# Substitutions in an antibody Fv against HECTD1

The target is the MIB/HERC2 domain of human E3 ubiquitin-protein ligase HECTD1.

Target sequence: VRSQVLKYMVPGARVIRGLDWKWRDQDGSPQGEGTVTGELHNGWIDVTWDAGGSNSYRMGAEGKFDLKLAPGY

Starting Fv, numbered sequentially along each chain: VH: QVQLVQSGAEVKKPGSSVKVSCKASGGTLSYQPVSWVRQAPGQGLEYLGWIIPVNGRPKYNEKFKGRVTITADKSTSTAYMELSSLRSEDTAVYYCARDGFSSSEEYGLAYWGQGTMVTVSS VL: DVVMTQSPLSLPVTLGQPASISCRSSQSLLNNDGYSNLYWFQQRPGQSPRRLIYKASDRASGVPDRFSGSGSGTDFTLKISRVEAEDVGVYYCMQLYRGPYTFGQGTKLEIK

Modelled complex:
């Protein structure tokens, strides 16, 4: 299931916080959507949030998954 | 290589609007943010906002909210910034710049346009 | 807003001597993966800004190795080991950690 989600986590994909999220309000207040802006690299993936700000998130790193696909994506 | 080519200089009267274009060549406008930055004569750099062209979702610096509109046309690989209700304080060079991948040397506004001088005079 | 504070704002340097520019952010720029979301730009007179350093310490392609960046979190430094005439210009730090994205005030480097 998680490995199947990873193949859809490509640049341009729309994401929201996932099960392992621990990053407070980096995704906005209230929590919002972001766009994947870089390729998965060593279990990390880059996101730029609609609320502003860019960061890297675990999609496999440390065995954790910080993001999931946004509804309807 | 990716180049950002901006539209030419403009002279505008107070109260009017200006629309500056930024065309990518040698590559595409895609999922990386395209940012707009301005610089008044003799002053520092000031961030206006950004857009991710693939989804058309702009974000604005609140200082300019209501006066700035940022759009993109991915079919022509062109981003636009429009500033309305121009004031003499808006006289500046306007730059577009594009982010890259964090896993590449293109990260962090790696590509800048040549700048567009906008002069607002009464 | 994240406030970026540079010092000094004016930096006269003797040709061939080192130069150092400080940048401090009002909050941590440390990304989740351990890198800092801090960038250095050079703007030569009459030109567009040019990126020198990304991720606080990584030198961009084509940038001479006399330029180096260091620091993490809130305190960052750009160093030029031996200033050359072509280094005249204004240097800016910038953060992409949190919107709105902000620049330092700029440091004008001059040969004295």
């Amino acid at each position: 299931v998680r490995s199947q989600v990873l193949k859809y986590m490509v640049p341009g994909a729309r994401v929201i916080r996932g099960l392992d999220w621990k990053w407070r309000d980096q995704d906005g207040s209230p929590q919002g959507e972001g766009t994947v802006t870089g390729e998965l690299h060593n279990g990390w993936i880059d996101v730029t949030w609609d609320a502003g700000g860019s960061n890297s998130y675990r999609m496999g790193a440390e065995g954790k998954f910080d993001l999931k696909l946004a509804p309807g994506y | 290589q990716v180049q950002l080519v901006q539209s030419g200089a403009e002279v505008k009267k107070p109260g009017s609007s200006v629309k500056v274009s930024c065309k990518a060549s040698g590559g595409t406008l895609s999922y990386q943010p395209v940012s707009w930055v301005r610089q008044a004569p003799g002053q520092g750099l000031e961030y206006l906002g950004w857009i991710i062209p693939v989804n058309g979702r702009p974000k604005y610096n609140e200082k300019f909210k209501g006066r700035v509109t940022i759009t993109a046309d991915k079919s022509t690989s062109t981003a636009y910034m429009e500033l309305s209700s121009l004031r003499s304080e808006d006289t500046a060079v306007y730059y577009c710049a594009r982010d890259g991948f964090s896993s590449s040397e293109e990260y962090g506004l790696a590509y800048w346009g040549q700048g567009t001088m906008v002069t607002v005079s009464s | 807003d994240v406030v970026m504070t540079q010092s000094p704002l004016s930096l006269p340097v003797t040709l061939g001597q080192p130069a150092s520019i400080s940048c401090r952010s009002s909050q941590s720029l440390l990304n989740n993966d351990g890198y800092s979301n801090l960038y250095w730009f050079q703007q030569r007179p009459g030109q567009s800004p040019r990126r020198l350093i990304y991720k606080a310490s990584d030198r961009a392609s084509g940038v001479p190795d006399r330029f180096s960046g260091s620091g993490s979190g809130t305190d960052f430094t750009l160093k030029i080991s031996r200033v050359e005439a072509e280094d005249v210009g204004v240097y800016y730090c910038m953060q992409l950690y949190r919107g709105p994205y902000t620049f330092g005030q700029g440091t004008k480097l001059e040969i004295k």

All structures and binding effects here are computed predictions, not measurements.

## VH P33Q/K59F and VL G99T

Q: VH P33 grazes target T37 and T48, VH K59 rests on target A51, and VL G99 brushes target G52 and G53. Do these substitutions leave binding increased, decreased or unchanged?

A: Predicted binding increases, and this mutant becomes the parent. VH F59 and VL T99 both meet target G52, while VH Q33 stays peripheral. Covering an exposed glycine may help, but no substitution earns the credit alone.

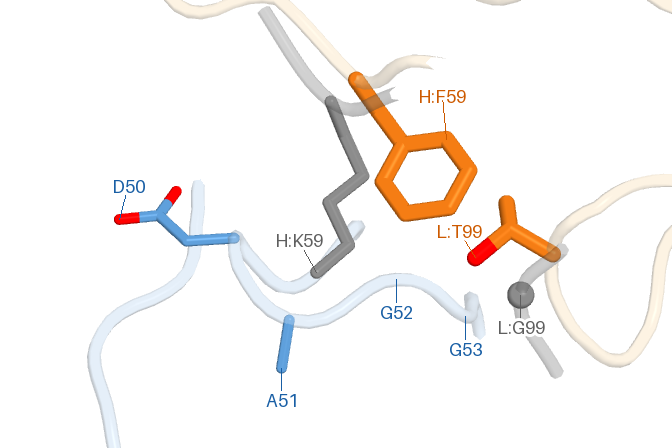
VL G99T and VH K59F, old side chains gray and new ones orange, with target D50 to G53 in blue. In every panel, a dashed line is a polar contact in that particular model; a bond that most other predictions lack is treated as absent in the text.

## VL Y101N

Q: VL Y101 hydrogen-bonds to target S54. Is binding worse or better with asparagine?

A: Worse, the prediction says. VL N101 makes no lasting contact, probably because it is too short to reach where tyrosine does.

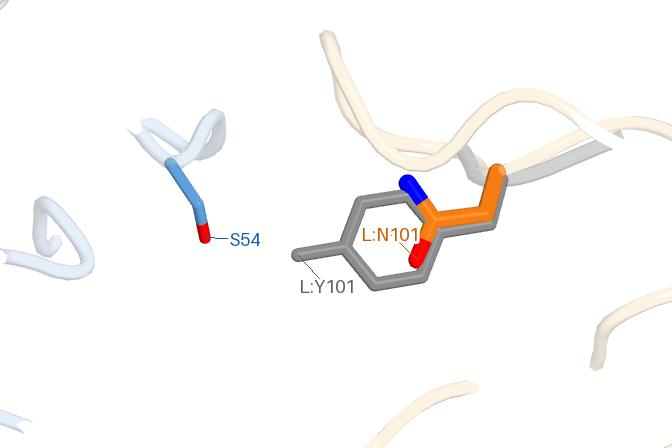
VL Y101N with target S54.

## VH Y31M/Q33S and VL D33F

Q: VH Y31 lies against target P11, and VH Q33 skims target T48. VL D33 touches target W44 and hydrogen-bonds to S56. Should this mutant enhance or reduce affinity?

A: It is expected to reduce it greatly. The pose shifts, both VH positions disengage, and VL F33 keeps only target W44. Losing a ring against proline and a polar bond could both matter.

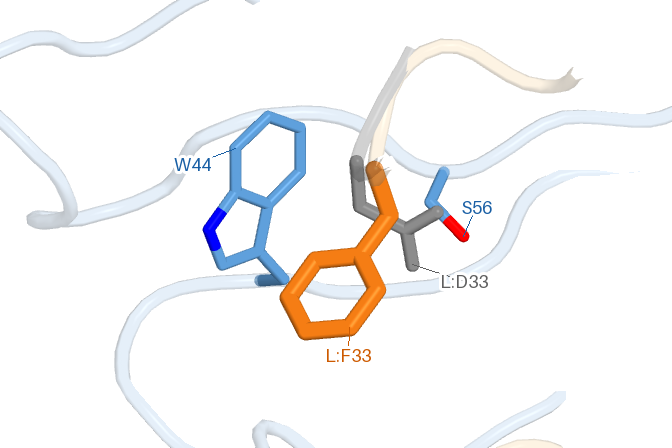
VL D33F with target W44 and S56.

## VH F59K and VL Y97R/T99S

Q: VH F59 and VL T99 cover target G52, while VL Y97 grazes target Q26 and G53 to N55. How would these substitutions change engagement?

A: Modelled engagement weakens. Yet VH K59 bonds to the target A51 backbone, VL R97 meets target Q26, and VL S99 retains target G52. The lost bond between VL Y101 and target S54 may outweigh these gains.

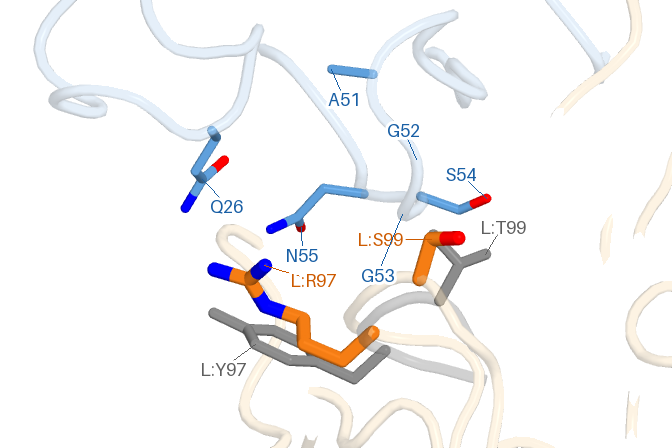
VL Y97R/T99S with target Q26 and A51 to N55.

## VH Y31T and VL T99Y

Q: VH Y31 sits on target P11, and VL T99 on target G52. Is this pair's effect on affinity positive, negative or null?

A: About null, as computed, so the parent stays. VL Y99 adds a backbone hydrogen bond with target G52, but VH T31 scarcely reaches target P11, and VL D33 loses its bond to target S56. Gains and losses may cancel.

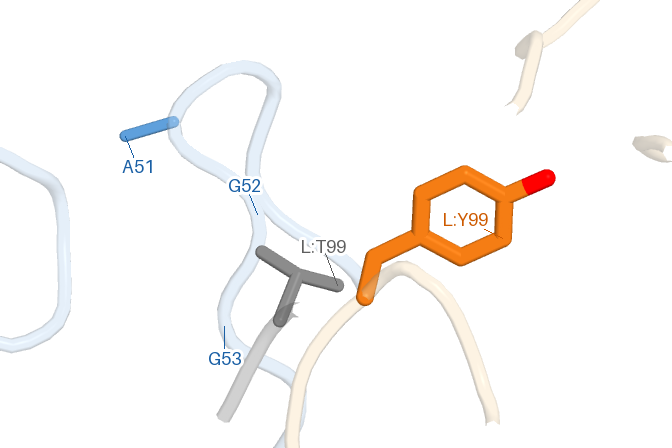
VL T99Y with target A51, G52 and G53.

## VH I52S/F101N

Q: VH I52 presses against target T35 and T48, and VH F101 against target G38 and E39. Does binding increase, decrease or hold with serine and asparagine?

A: Predicted binding decreases sharply, and the Fv cannot be placed reliably. Smaller polar side chains probably remove hydrophobic cover from the target's threonine methyl groups and exposed backbone.

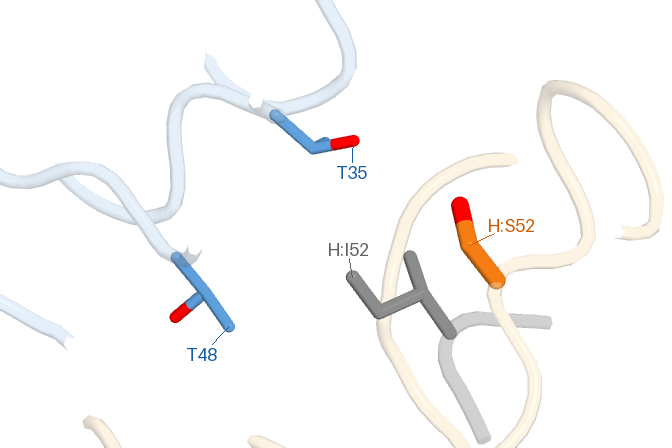
VH I52S with target T35 and T48.

## VL D33N/Y97F

Q: VL D33 contacts target W44 and S56, while VL Y97 lightly touches target Q26 and G53 to N55. Is binding worse or better with this pair?

A: Slightly worse in the prediction. VL N33 preserves the aspartate's contacts, and VL F97 no longer reaches target Q26. The cost may be indirect, since VL N32 loses a hydrogen bond to target N55.

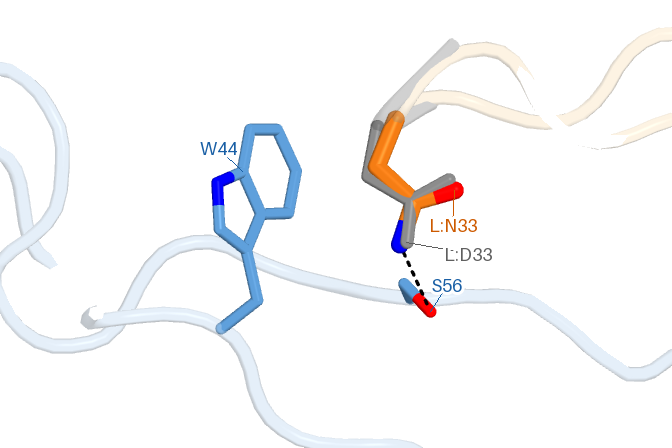
VL D33N with target W44 and S56.

## VH F59K and VL D33R

Q: VH F59 covers target G52, and VL D33 lies against target W44 while bonding to S56. Is this mutant affinity-enhancing or affinity-reducing?

A: It is expected to be enhancing, and becomes the parent. VH K59 bonds to the target D50 backbone. VL R33 keeps target W44 and S56 without the hydrogen bond. Arginine plausibly suits the tryptophan ring and nearby acidic target D46, though its effect is not isolated.

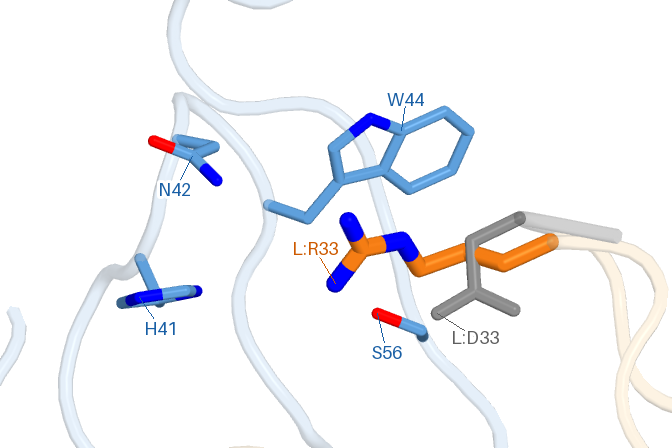
VL D33R with target H41, N42, W44 and S56.

## VH Q33R

Q: VH Q33 now just brushes target T37. How would arginine change engagement?

A: It strengthens predicted engagement and is carried forward. VH R33 only grazes target T37 and T48, so the contacts do not explain the gain.

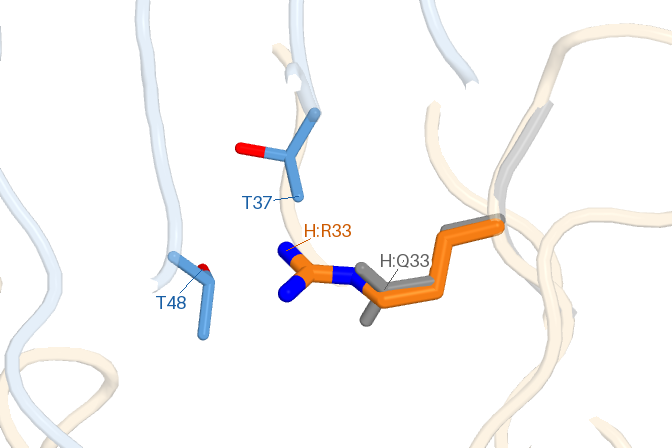
VH Q33R with target T37 and T48.

## VL N31T/R98H

Q: VL N31 skims target N55 and S56, and VL R98 leans on target G52. Is the effect of this pair on affinity positive, negative or null?

A: Strongly negative, as modelled. VL T31 remains marginal, VL H98 has no stable contact, and the pose shifts. Histidine may lack the reach to stay on target G52.

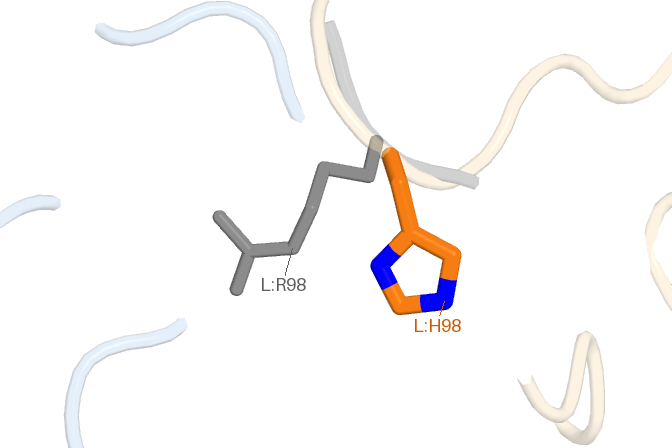
VL R98H, with the parent laid onto the mutant's pose.

## VH I52L/K59R and VL N32Q

Q: VH I52 meets target G12 and T37, and VH K59 grazes target D50. VL N32 rests on target W23 and hydrogen-bonds to target Q26, N55 and S56. Would you class this mutant's binding as increased, decreased or unchanged?

A: Greatly decreased, by prediction, with a shifted pose. VH L52 contacts target T35 and T37, and VH R59 gains a salt bridge to target D50. VL Q32 bonds to target W23 and S56 but loses target Q26 and N55. One extra methylene may put that network out of register.

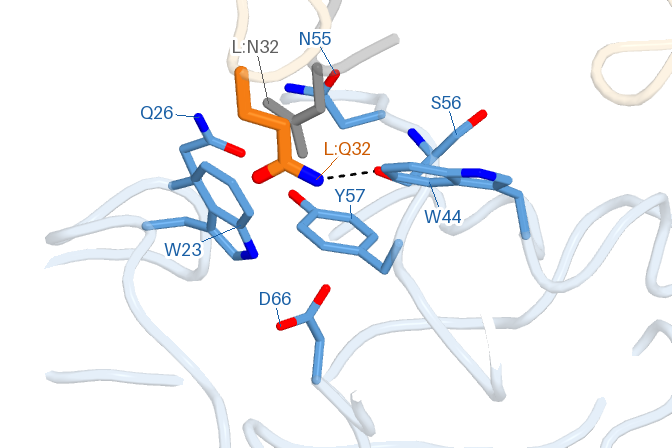
VL N32Q with target W23, Q26, W44, N55 to Y57, and D66.

## VL R33D/R98Q

Q: VL R33 lies along target W44 and S56, and VL R98 touches target G52. Is binding worse or better with both arginines replaced?

A: Computed binding is worse. VL D33 regains its bond to target S56 but sits near target D46, suggesting charge repulsion. VL Q98 only skims target A51 to G53.

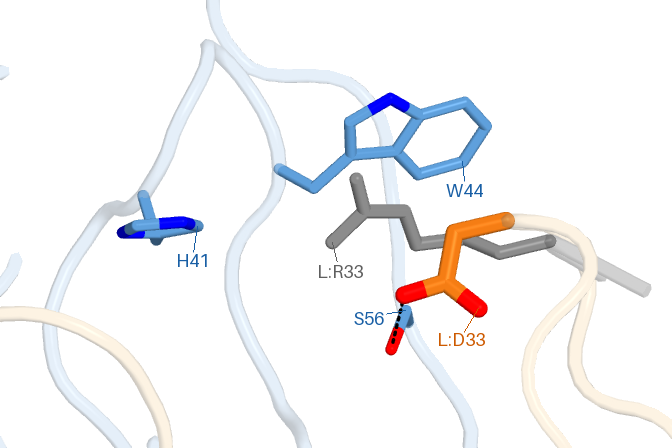
VL R33D with target H41, W44 and S56.

## VH N55S and VL N32Y/Y97S

Q: VH N55 bonds to the target G12 backbone, VL N32 to target Q26, N55 and S56, and VL Y97 pairs backbones with target S54. Do you expect enhanced or reduced affinity?

A: Expected affinity is much reduced, and no dependable pose emerges. Tyrosine may be too bulky for the site of VL N32, although the other substitutions could contribute.

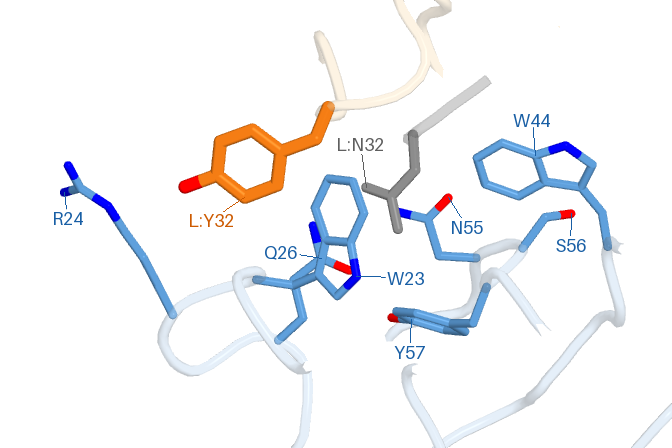
VL N32Y with target W23, R24, Q26, W44 and N55 to Y57.

## VH W50S/S104N and VL N32Y

Q: VH W50 covers target T48, VH S104 brushes target E39 and D46, and VL N32 bonds around target N55. How would this mutant change engagement?

A: Modelled engagement weakens severely, leaving the Fv's placement uncertain. VL N32Y is again suspect, but removing a large aromatic surface at VH 50 could also be costly.

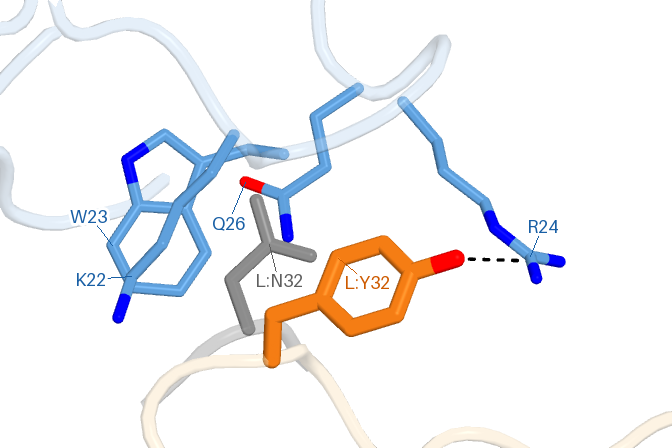
VL N32Y with target K22, W23, R24 and Q26, the parent laid onto the mutant's pose.

## VH N55S and VL L30T/T99S

Q: VH N55 and VL T99 hydrogen-bond to the backbones of target G12 and G52 respectively, while VL L30 has no regular partner. Is this mutant's effect on affinity positive, negative or null?

A: Negative, as predicted. The pose shifts and those bonds disappear. VH S55 grazes target R14, T35 and D50, while VL S99 merely rests on target G52. The smaller serines may seat these loops less securely.

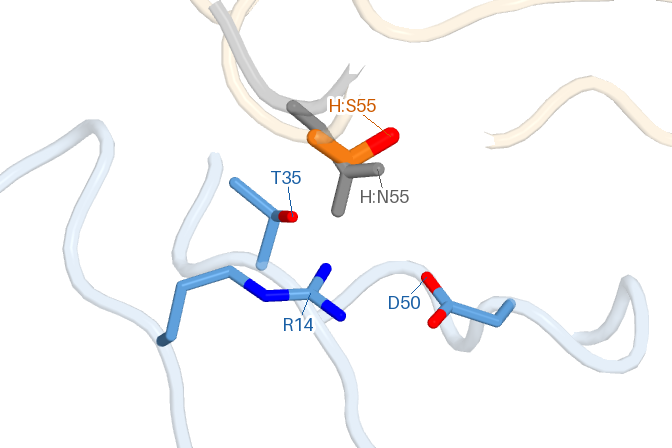
VH N55S with target R14, T35 and D50, the parent laid onto the mutant's pose.

## VH S104G/Y107G and VL R98Q

Q: VH S104 skims target E39 and D46, VH Y107 skims target T37 and D46, and VL R98 meets target G52. Is binding increased, decreased or unchanged?

A: Predicted binding increases slightly, making this the parent. VL Q98 bonds to the target G52 backbone. Neither glycine holds a contact, but they may let VH F101 settle onto target G38 and E39. VL R98Q makes no such bond alongside VL R33D, so context seems to matter.

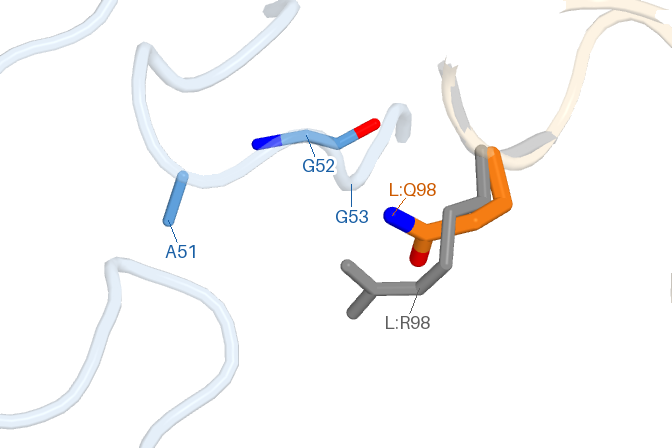
VL R98Q with target A51, G52 and G53.

## What the target asks of a binder

The best design carries VH P33R/S104G/Y107G and VL D33R/R98Q/G99T, and is predicted to bind far better than the starting Fv.

Final sequence: VH: QVQLVQSGAEVKKPGSSVKVSCKASGGTLSYQRVSWVRQAPGQGLEYLGWIIPVNGRPKYNEKFKGRVTITADKSTSTAYMELSSLRSEDTAVYYCARDGFSSGEEGGLAYWGQGTMVTVSS VL: DVVMTQSPLSLPVTLGQPASISCRSSQSLLNNRGYSNLYWFQQRPGQSPRRLIYKASDRASGVPDRFSGSGSGTDFTLKISRVEAEDVGVYYCMQLYQTPYTFGQGTKLEIK

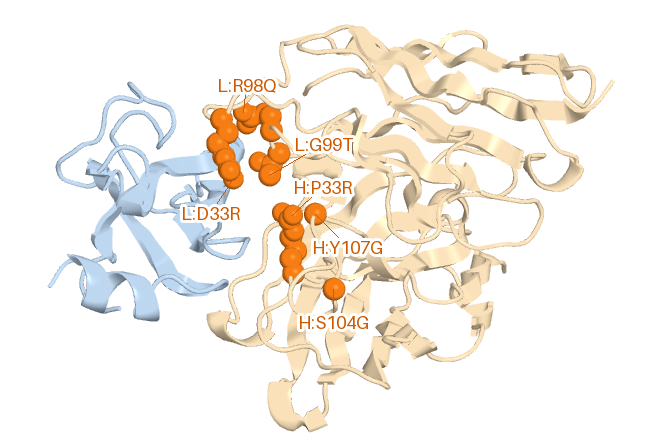
The final complex, with the target pale blue, the binder pale orange and the changed side chains as orange spheres.

In VH, the predictions favor aromatic or aliphatic side chains at Y31, W50, I52 and F101, covering target P11, G12, T37, G38 and T48. They also favor VH N55 for bonding to target backbone, and arginine at VH 33 for reasons still unclear.

In VL, they favor precise hydrogen bonding: a compact asparagine at 32 for target Q26, N55 and S56, a tyrosine at 101 long enough for target T48 and S54, and glutamine and threonine at 98 and 99 for target G52. Arginine appears to suit VL 33, against target W44.

They argue against enlarging VL N32, shortening VL Y101, placing an acid near target D46, or trading the hydrophobic VH 50, 52 and 101 for small polar residues. Only VL Y101N and VH Q33R are tested alone, so the other preferences are inferred from combinations.